Client: Which surface of the target does the binder cover? The target is a YbgC/FadM family acyl-CoA thioesterase from Pseudomonadota, possibly a single domain of it, and the binder is a nanobody.

Target: MNTEIKVYYEDTDASERVYYANYLKFLERGRTDYLYNLGFTHKNILAKYKFYFVVKNCKIDYIKPAYFEDTLKITTKIINISKVKILFHQQIKKKEELLVDSEILITPVFFNGKIAKIPNEMLEKFST

Starting nanobody: QVQLVESGGGLVQAGGSLRLSCAASGFTSSDLEFHWYRQAPGKEREWVAAIDAEDGSTHYADSVKGRFTISRDNAKNTVYLQMNSLKPEDTAVYYCNVLEIDDDGDFEDYWGQGTQVTVSA

Folding the sequences together gives this model.
Amino acid sequence: MNTEIKVYYEDTDASERVYYANYLKFLERGRTDYLYNLGFTHKNILAKYKFYFVVKNCKIDYIKPAYFEDTLKITTKIINISKVKILFHQQIKKKEELLVDSEILITPVFFNGKIAKIPNEMLEKFST
Amino acid sequence: QVQLVESGGGLVQAGGSLRLSCAASGFTSSDLEFHWYRQAPGKEREWVAAIDAEDGSTHYADSVKGRFTISRDNAKNTVYLQMNSLKPEDTAVYYCNVLEIDDDGDFEDYWGQGTQVTVSA
């Protein structure tokens, strides 16, 4: 799954480089687009199944910076899936140049903090 | 100690069949989820199939649907992968994965050492 992001002033620091923490926001948009492509929204998941996803773990390598007005491509794919966790491999590129390489682990939770289980009908869609 | 022992790999001609086994032991929970993954040389690890130990539901990657069947023996915590109509593209090291889930929903992954499957043209 690919997501296109344009870097605006709000994403940068005084050097016109993307502030390192904002790459996490770009990666989140990639994961959200992944869900949309499968026919899910965060709202309909919460309404139907009563859980939401939280990030349990991030591993991020910052290889090269992105700059103001760059156009970035976020790639998002699943490399492990289960009823209690999804591991994404996500990359950020400028043209063909790799800028960020990451693995993002998400977990479904109820509002009380307990881990929920992803229903089989969702797992089937994620597995395709 | 938790142990996962894969077996059943080998060399087979295209169109042939193999059955992989994963014997799992040492778990303290009965809420287990079994997976098969594979990794071809120079490629990233790819999910293949899953079976839930509690309700028996199964899921497959598109690349193996209709050719592979995951099943299990609940009494022995042994999981099988029946691989039919094998293609050279199925050549990989196949890994058993077990996800152990406790009463609070916390979980831990366990991985086997892998078994080689080679499908000749």
């Amino acid at each position: 799954m690919n997501t296109e992001i344009k870097v605006y002033y709000e994403d940068t620091d005084a050097s016109e480089r993307v502030y390192y923490a904002n790459y996490l926001k770009f990666l989140e948009r990639g994961r959200t687009d992944y869900l949309y492509n499968l026919g899910f929204t965060h709202k309909n998941i919460l309404a139907k199944y009563k859980f939401y996803f939280v990030v349990k773990n991030c591993k991020i390598d910052y290889i090269k910076p992105a700059y103001f007005e760059d156009t970035l491509k976020i790639t998002t794919k699943i490399i492990n899936i289960s009823k209690v966790k999804i591991l994404f491999h996500q990359q950020i590129k400028k043209k063909e140049e790799l800028l960020v390489d990451s693995e993002i682990l998400i977990t479904p939770v109820f509002f009380n903090g307990k881990i929920a289980k992803i229903p089989n009908e969702m797992l089937e869609k994620f597995s395709t | 100690q938790v142990q996962l022992v894969e077996s059943g790999g080998g060399l087979v001609q295209a169109g042939g069949s193999l059955r992989l086994s994963c014997a799992a032991s040492g778990f303290t929970s009965s809420d287990l989820e079994f997976h098969w993954y594979r990794q071809a040389p120079g490629k990233e690890r790819e999910w293949v199939a899953a079976i839930d130990a509690e309700d028996g539901s199964t899921h497959y990657a598109d690349s193996v649907k209709g050719r592979f069947t995951i099943s299990r023996d609940n009494a022995k915590n042994t999981v099988y992968l029946q691989m039919n109509s094998l293609k050279p593209e199925d050549t990989a090291v196949y890994y058993c994965n077990v996800l152990e889930i406790d009463d609070d929903g916390d979980f831990e992954d366990y991985w086997g050492q892998g078994t080689q499957v080679t499908v000749s043209a």

Consultant: It covers a lysine-rich patch of strands and loops, plus a neighbouring helix. The target's S82, K83 and V84 lie at the centre, with K85, K114 and K117 nearby. Nanobody numbering is sequential along the chain. All structures and changes in binding here are computed, and no experiment confirms them. Each design is compared with the template, the best design so far.

Client: What happens with D52W, I101T and F107Y together? In the binder's CDR2, D52 forms a salt bridge with the target's K83. In CDR3, I101 rests on K83 and V84, and F107 on V84, K85, T107 and I115.

Consultant: Predicted binding is improved, and this becomes the template. W52 spreads over the target's I81, S82, K83 and L123, while the binder's E54 picks up a salt bridge to K83. T101 keeps V84 and hydrogen-bonds to K117; Y107 keeps V84, K85 and I115. More buried nonpolar surface may help, but this design alone cannot apportion the credit.

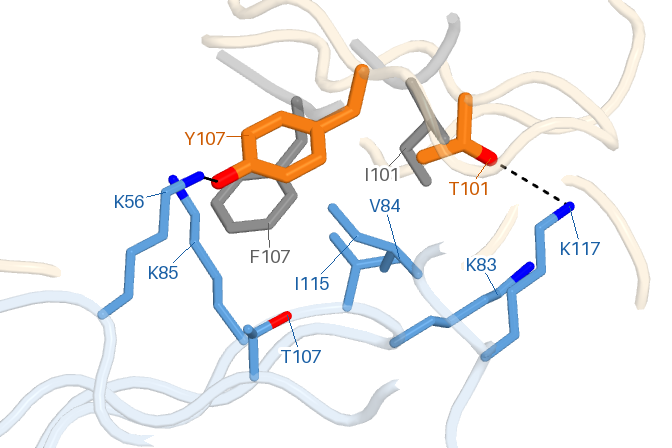
F107Y and I101T near the target's K83, V84, K85, I115 and K117, with old side chains gray, new ones orange and target residues blue. Each close-up shows one of several predicted models, with close polar atoms joined by dashes; only those that persist from model to model count as bonds in the text.

Client: How about D104M, Y107E and D109Y in CDR3? D104 and D109 pair with the target's K114 and K85, and Y107 lies against V84, K85 and I115.

Consultant: This design is far less likely to bind, by the model, and has no reliable placement on the target. Removing the acids that face those lysines could be responsible, as could losing the aromatic ring.

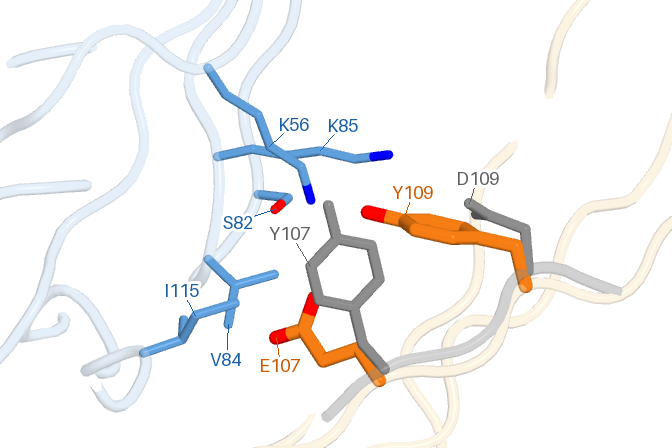
Y107E and D109Y laid onto the template's pose, near the target's V84, K85 and I115.

Client: And D109Q alone, at that salt bridge to the target's K85?

Consultant: Predicted binding is essentially unchanged, so the template stays. The neutral Q109 only grazes K85, which suggests that this template can manage without the charge pair.

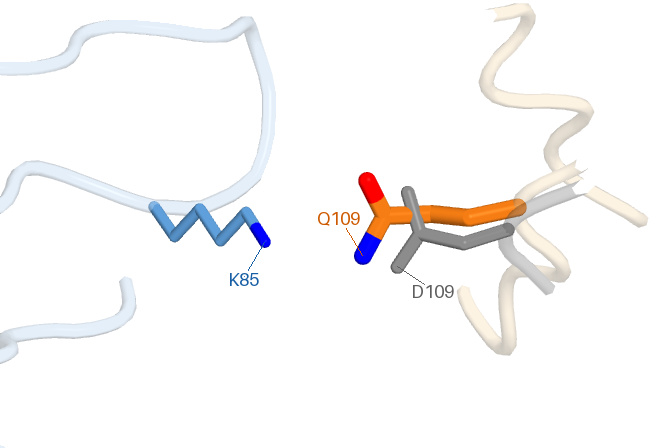
D109Q beside the target's K85.

Client: The binder's H35, in CDR1, lightly touches the target's I81 and S82. What does H35W do?

Consultant: It greatly reduces predicted binding, and no dependable complex emerges. Light contact need not mean spare room: tryptophan may be too large so near the centre.

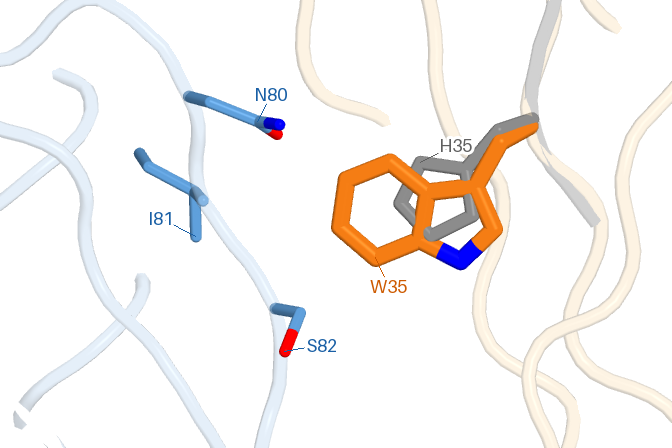
H35W laid onto the template's pose, by the target's N80, I81 and S82.

Client: What about W52D, restoring the original residue where tryptophan covers the target's I81, S82, K83 and L123?

Consultant: Predicted binding is sharply reduced, and the pose becomes uncertain. This isolates W52 as important in the template. Aspartate can pair with lysine, but presumably cannot replace a broad ring over isoleucine, leucine and the hydrocarbon stem of K83.

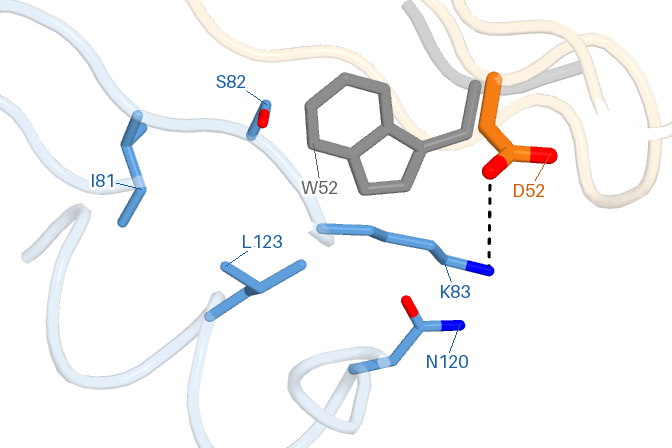
W52D with the target's I81, S82, K83, N120 and L123.

Client: Consider D31N, E33R and D55S. In CDR1, D31 pairs with the target's K83 and K117, while E33 lies against S82 and K83 and hydrogen-bonds to the K83 backbone. In CDR2, D55 hydrogen-bonds to N120.

Consultant: By the model, binding is much less likely, with no convincing arrangement of the pair. Stripping acids and adding arginine probably suits this positive surface poorly, though no single replacement can be blamed.

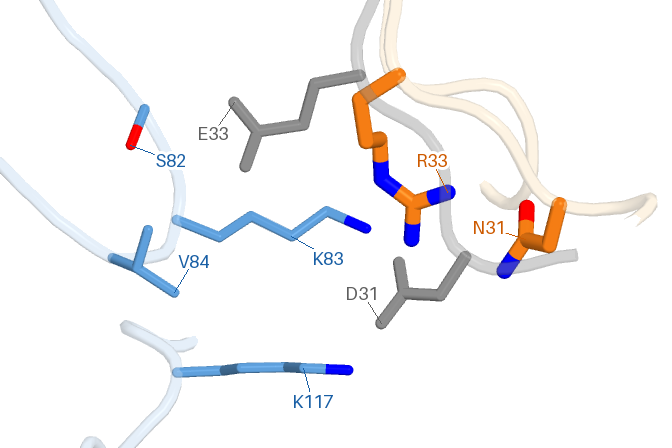
E33R and D31N laid onto the template's pose, near the target's S82, K83, V84 and K117.

Client: Suppose only E33L is made, at that contact with the target's S82 and K83.

Consultant: Predicted binding is again greatly reduced, and the nanobody finds no clear position. Leucine offers packing but neither charge nor a side-chain hydrogen bond, so packing alone appears insufficient here.

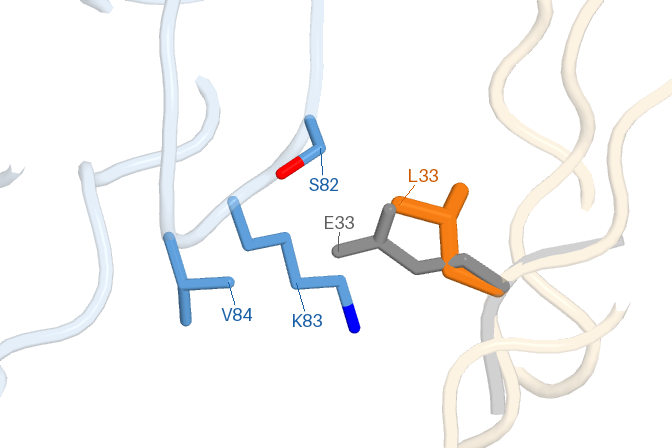
E33L laid onto the template's pose, beside the target's S82, K83 and V84.

Client: The binder's G105, in CDR3, just brushes the target's I115. How does G105L fare?

Consultant: It is much less likely to bind, by the model. Leucine might seem a natural partner for isoleucine, yet no trustworthy pose results. Glycine's faint contact does not explain why.

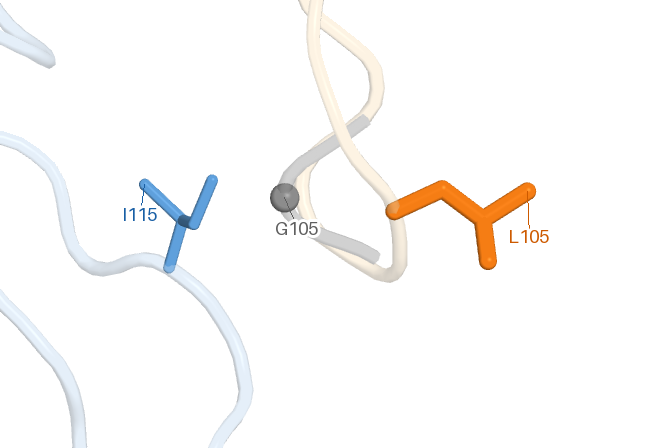
G105L laid onto the template's pose, near the target's I115.

Client: What if E33L, W52D and T101I are combined? E33 meets the target's S82 and K83, W52 covers those plus I81 and L123, and T101 touches V84 and hydrogen-bonds to K117.

Consultant: Predicted binding is heavily reduced, with no settled complex. E33L and W52D each do that alone, so this says little about T101I.

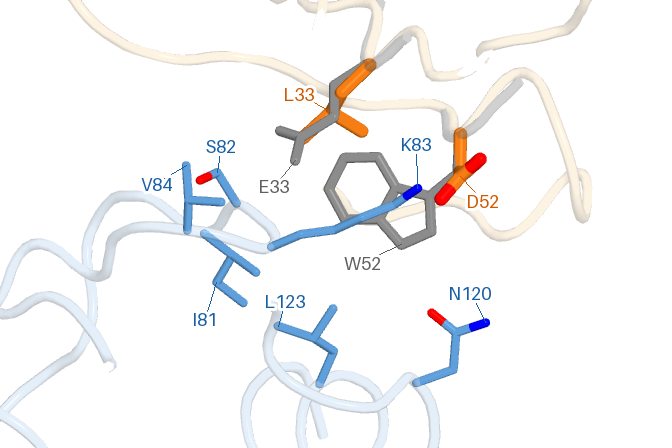
W52D and E33L laid onto the template's pose, around the target's I81, S82, K83 and L123.

Client: Back at the glycine that skims the target's I115, what does G105P give?

Consultant: A large reduction in predicted binding, and no reliable docking. Proline restricts the backbone and might distort CDR3, but the contacts offer no explanation.

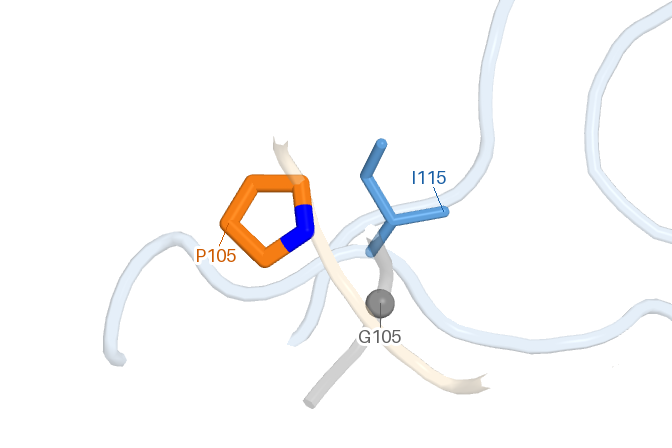
G105P laid onto the template's pose, near the target's I115.

Client: And T101Y, where the binder's threonine sits against the target's V84 and hydrogen-bonds to K117?

Consultant: The model makes this design far less likely to bind and cannot place it with confidence. Threonine and the original isoleucine both fit here, so tyrosine's longer ring may crowd the site.

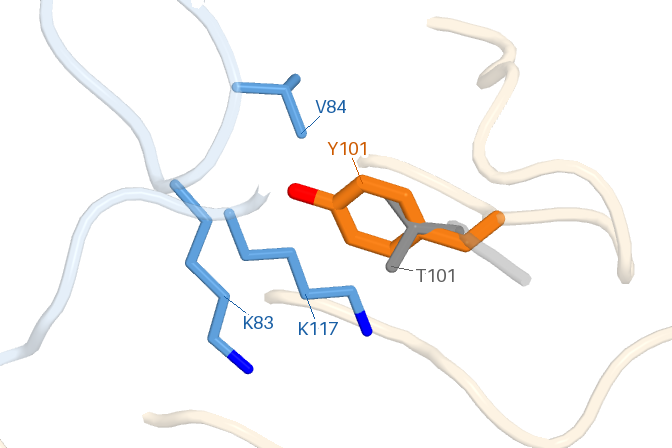
T101Y with the target's K83, V84 and K117.

Client: What about G105K, again at the slight contact with the target's I115?

Consultant: Predicted binding is improved, and G105K joins the template. K105 itself has no lasting contact with the target. However, the binder's neighbouring D106 gains a salt bridge to the target's K56, while the binder's H59 stops packing against S127. The benefit may be indirect, through the shape of CDR3, though the contacts leave open why lysine differs from leucine and proline.

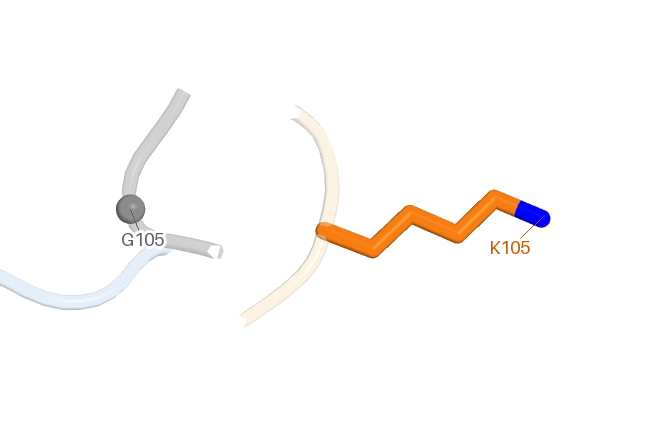
G105K, with the old binder laid onto the new pose and no target residue near enough to draw.

Client: How does D109Q behave in this template, where D109 still pairs with the target's K85?

Consultant: Here predicted binding is greatly reduced, and no firm pose remains. The same replacement makes no real difference before G105K, so reliance on this salt bridge seems to depend on the rest of the loop.

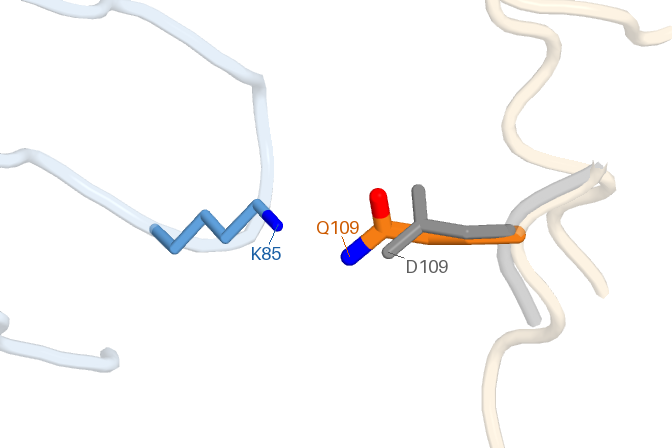
D109Q laid onto the template's pose, beside the target's K85.

Client: What does E33W do? The glutamate lies on the target's S82 and K83 and bonds to the K83 backbone.

Consultant: The design is far less likely to bind, by the model, and its position is unresolved. Tryptophan is bulky and, like leucine, lacks the carboxylate that this spot seems to need.

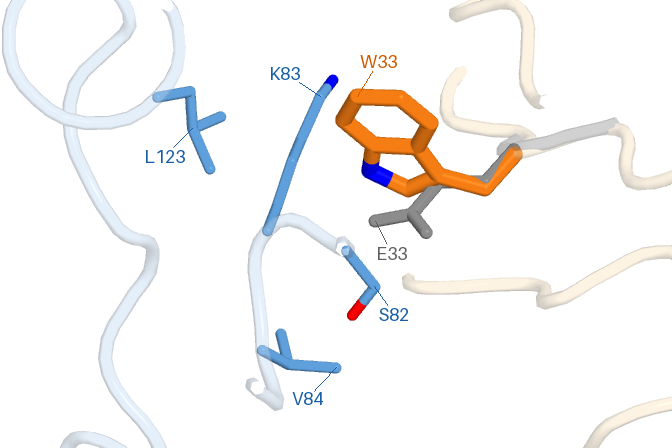
E33W laid onto the template's pose, near the target's S82, K83, V84 and L123.

Client: In CDR2, H59 touches the target's L123 and hydrogen-bonds to S127, both in the helix. What happens with H59F?

Consultant: Predicted binding is greatly improved, making this the template. F59 gives up the hydrogen bond and nestles against the target's I81, L123 and E124, while the binder's S57 gains a hydrogen bond to N120. A nonpolar ring probably suits the hydrophobic patch between strand and helix better than polar histidine does.

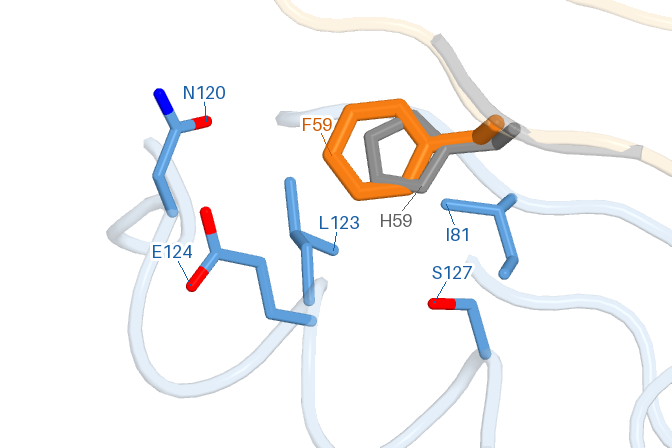
H59F among the target's I81, N120, L123, E124 and S127.

Client: How about E33H, D103Q and D104Y? E33 now hydrogen-bonds to the target's S82 as well as the K83 backbone. In CDR3, D103 and D104 pair with K117 and K114.

Consultant: Predicted binding is steeply reduced, leaving no credible complex. Every replacement removes an acid facing the lysine-rich surface, a plausible cause, but their shares cannot be separated.

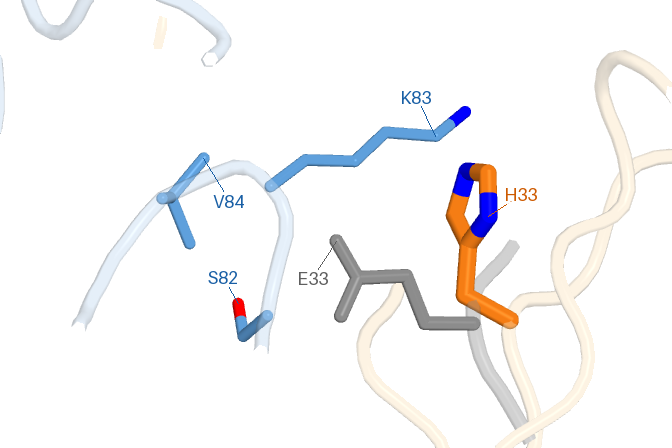
E33H laid onto the template's pose, beside the target's S82, K83 and V84.

Client: And E33Q alone, at those hydrogen bonds to the target's S82 and K83?

Consultant: By the model it is much less likely to bind, with no dependable pose. Glutamine keeps nearly the same size and can still hydrogen-bond. That points to the charged carboxylate itself, a strong hydrogen-bond acceptor, and fits every replacement tried here.

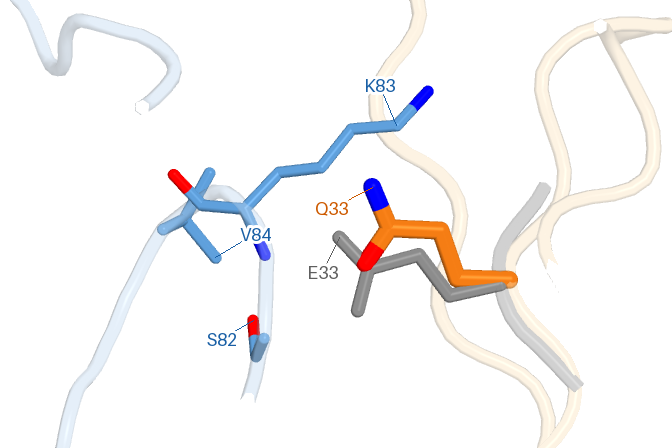
E33Q laid onto the template's pose, beside the target's S82, K83 and V84.

Client: With F59 in place, what does D109Q do at the salt bridge to the target's K85?

Consultant: Predicted binding is greatly reduced, so the template stays. Q109 does hydrogen-bond to K85, but a neutral contact apparently cannot stand in for the charge pair. Both templates carrying K105 are sensitive to this replacement, unlike the earlier one.

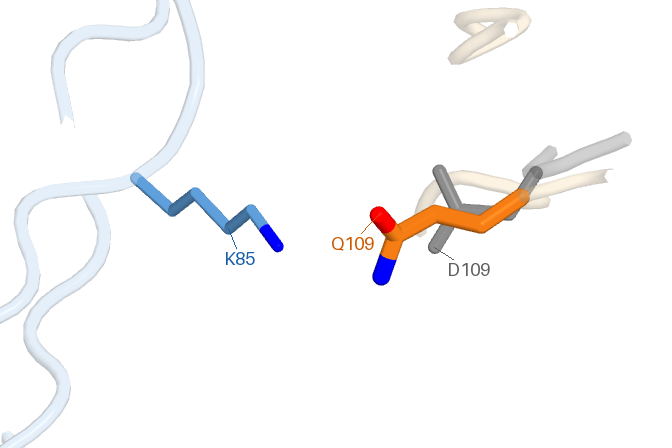
D109Q beside the target's K85.

Client: Which design is best overall?

Consultant: The one carrying D52W, H59F, I101T, G105K and F107Y. Its predicted binding is greatly improved over the start, and its modelled interface is confident.

Final nanobody: QVQLVESGGGLVQAGGSLRLSCAASGFTSSDLEFHWYRQAPGKEREWVAAIWAEDGSTFYADSVKGRFTISRDNAKNTVYLQMNSLKPEDTAVYYCNVLETDDDKDYEDYWGQGTQVTVSA

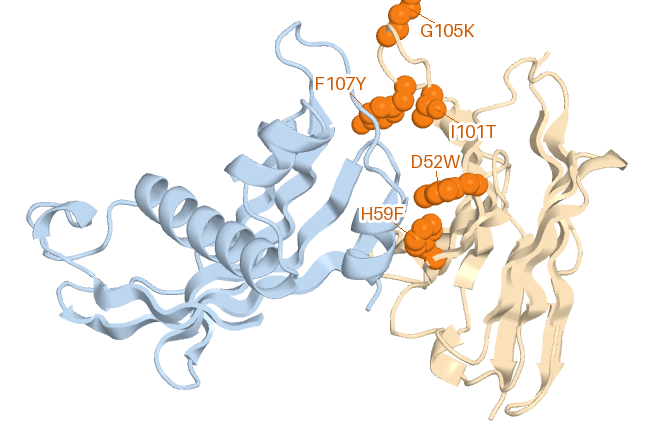
The whole final complex, with the target pale blue, the binder pale orange and side chains that differ from the start as orange spheres.

Client: So what does this target want from a binder?

Consultant: The predictions favor aromatic packing alongside well-placed acids. The binder's W52 and F59 cover the nonpolar patch around the target's I81 and L123. The binder's E33 anchors S82 and the K83 backbone, and D109 pairs with K85; both are best kept acidic. Its D31, E54, D103 and D104 meet the target's K83, K114 and K117, though none is tested alone.

In CDR3, the predictions favor a compact T101 against the target's V84, and lysine at 105 for reasons that remain unclear. The binder's Y107 covers V84 and K85 and hydrogen-bonds to K56, but its contribution is not isolated.

They argue against bulky rings at binder positions 35 and 101, leucine or proline at 105, aspartate at 52, and any tested substitute for E33, even glutamine. A replacement tolerated in one template, as D109Q is, needs checking again in the next.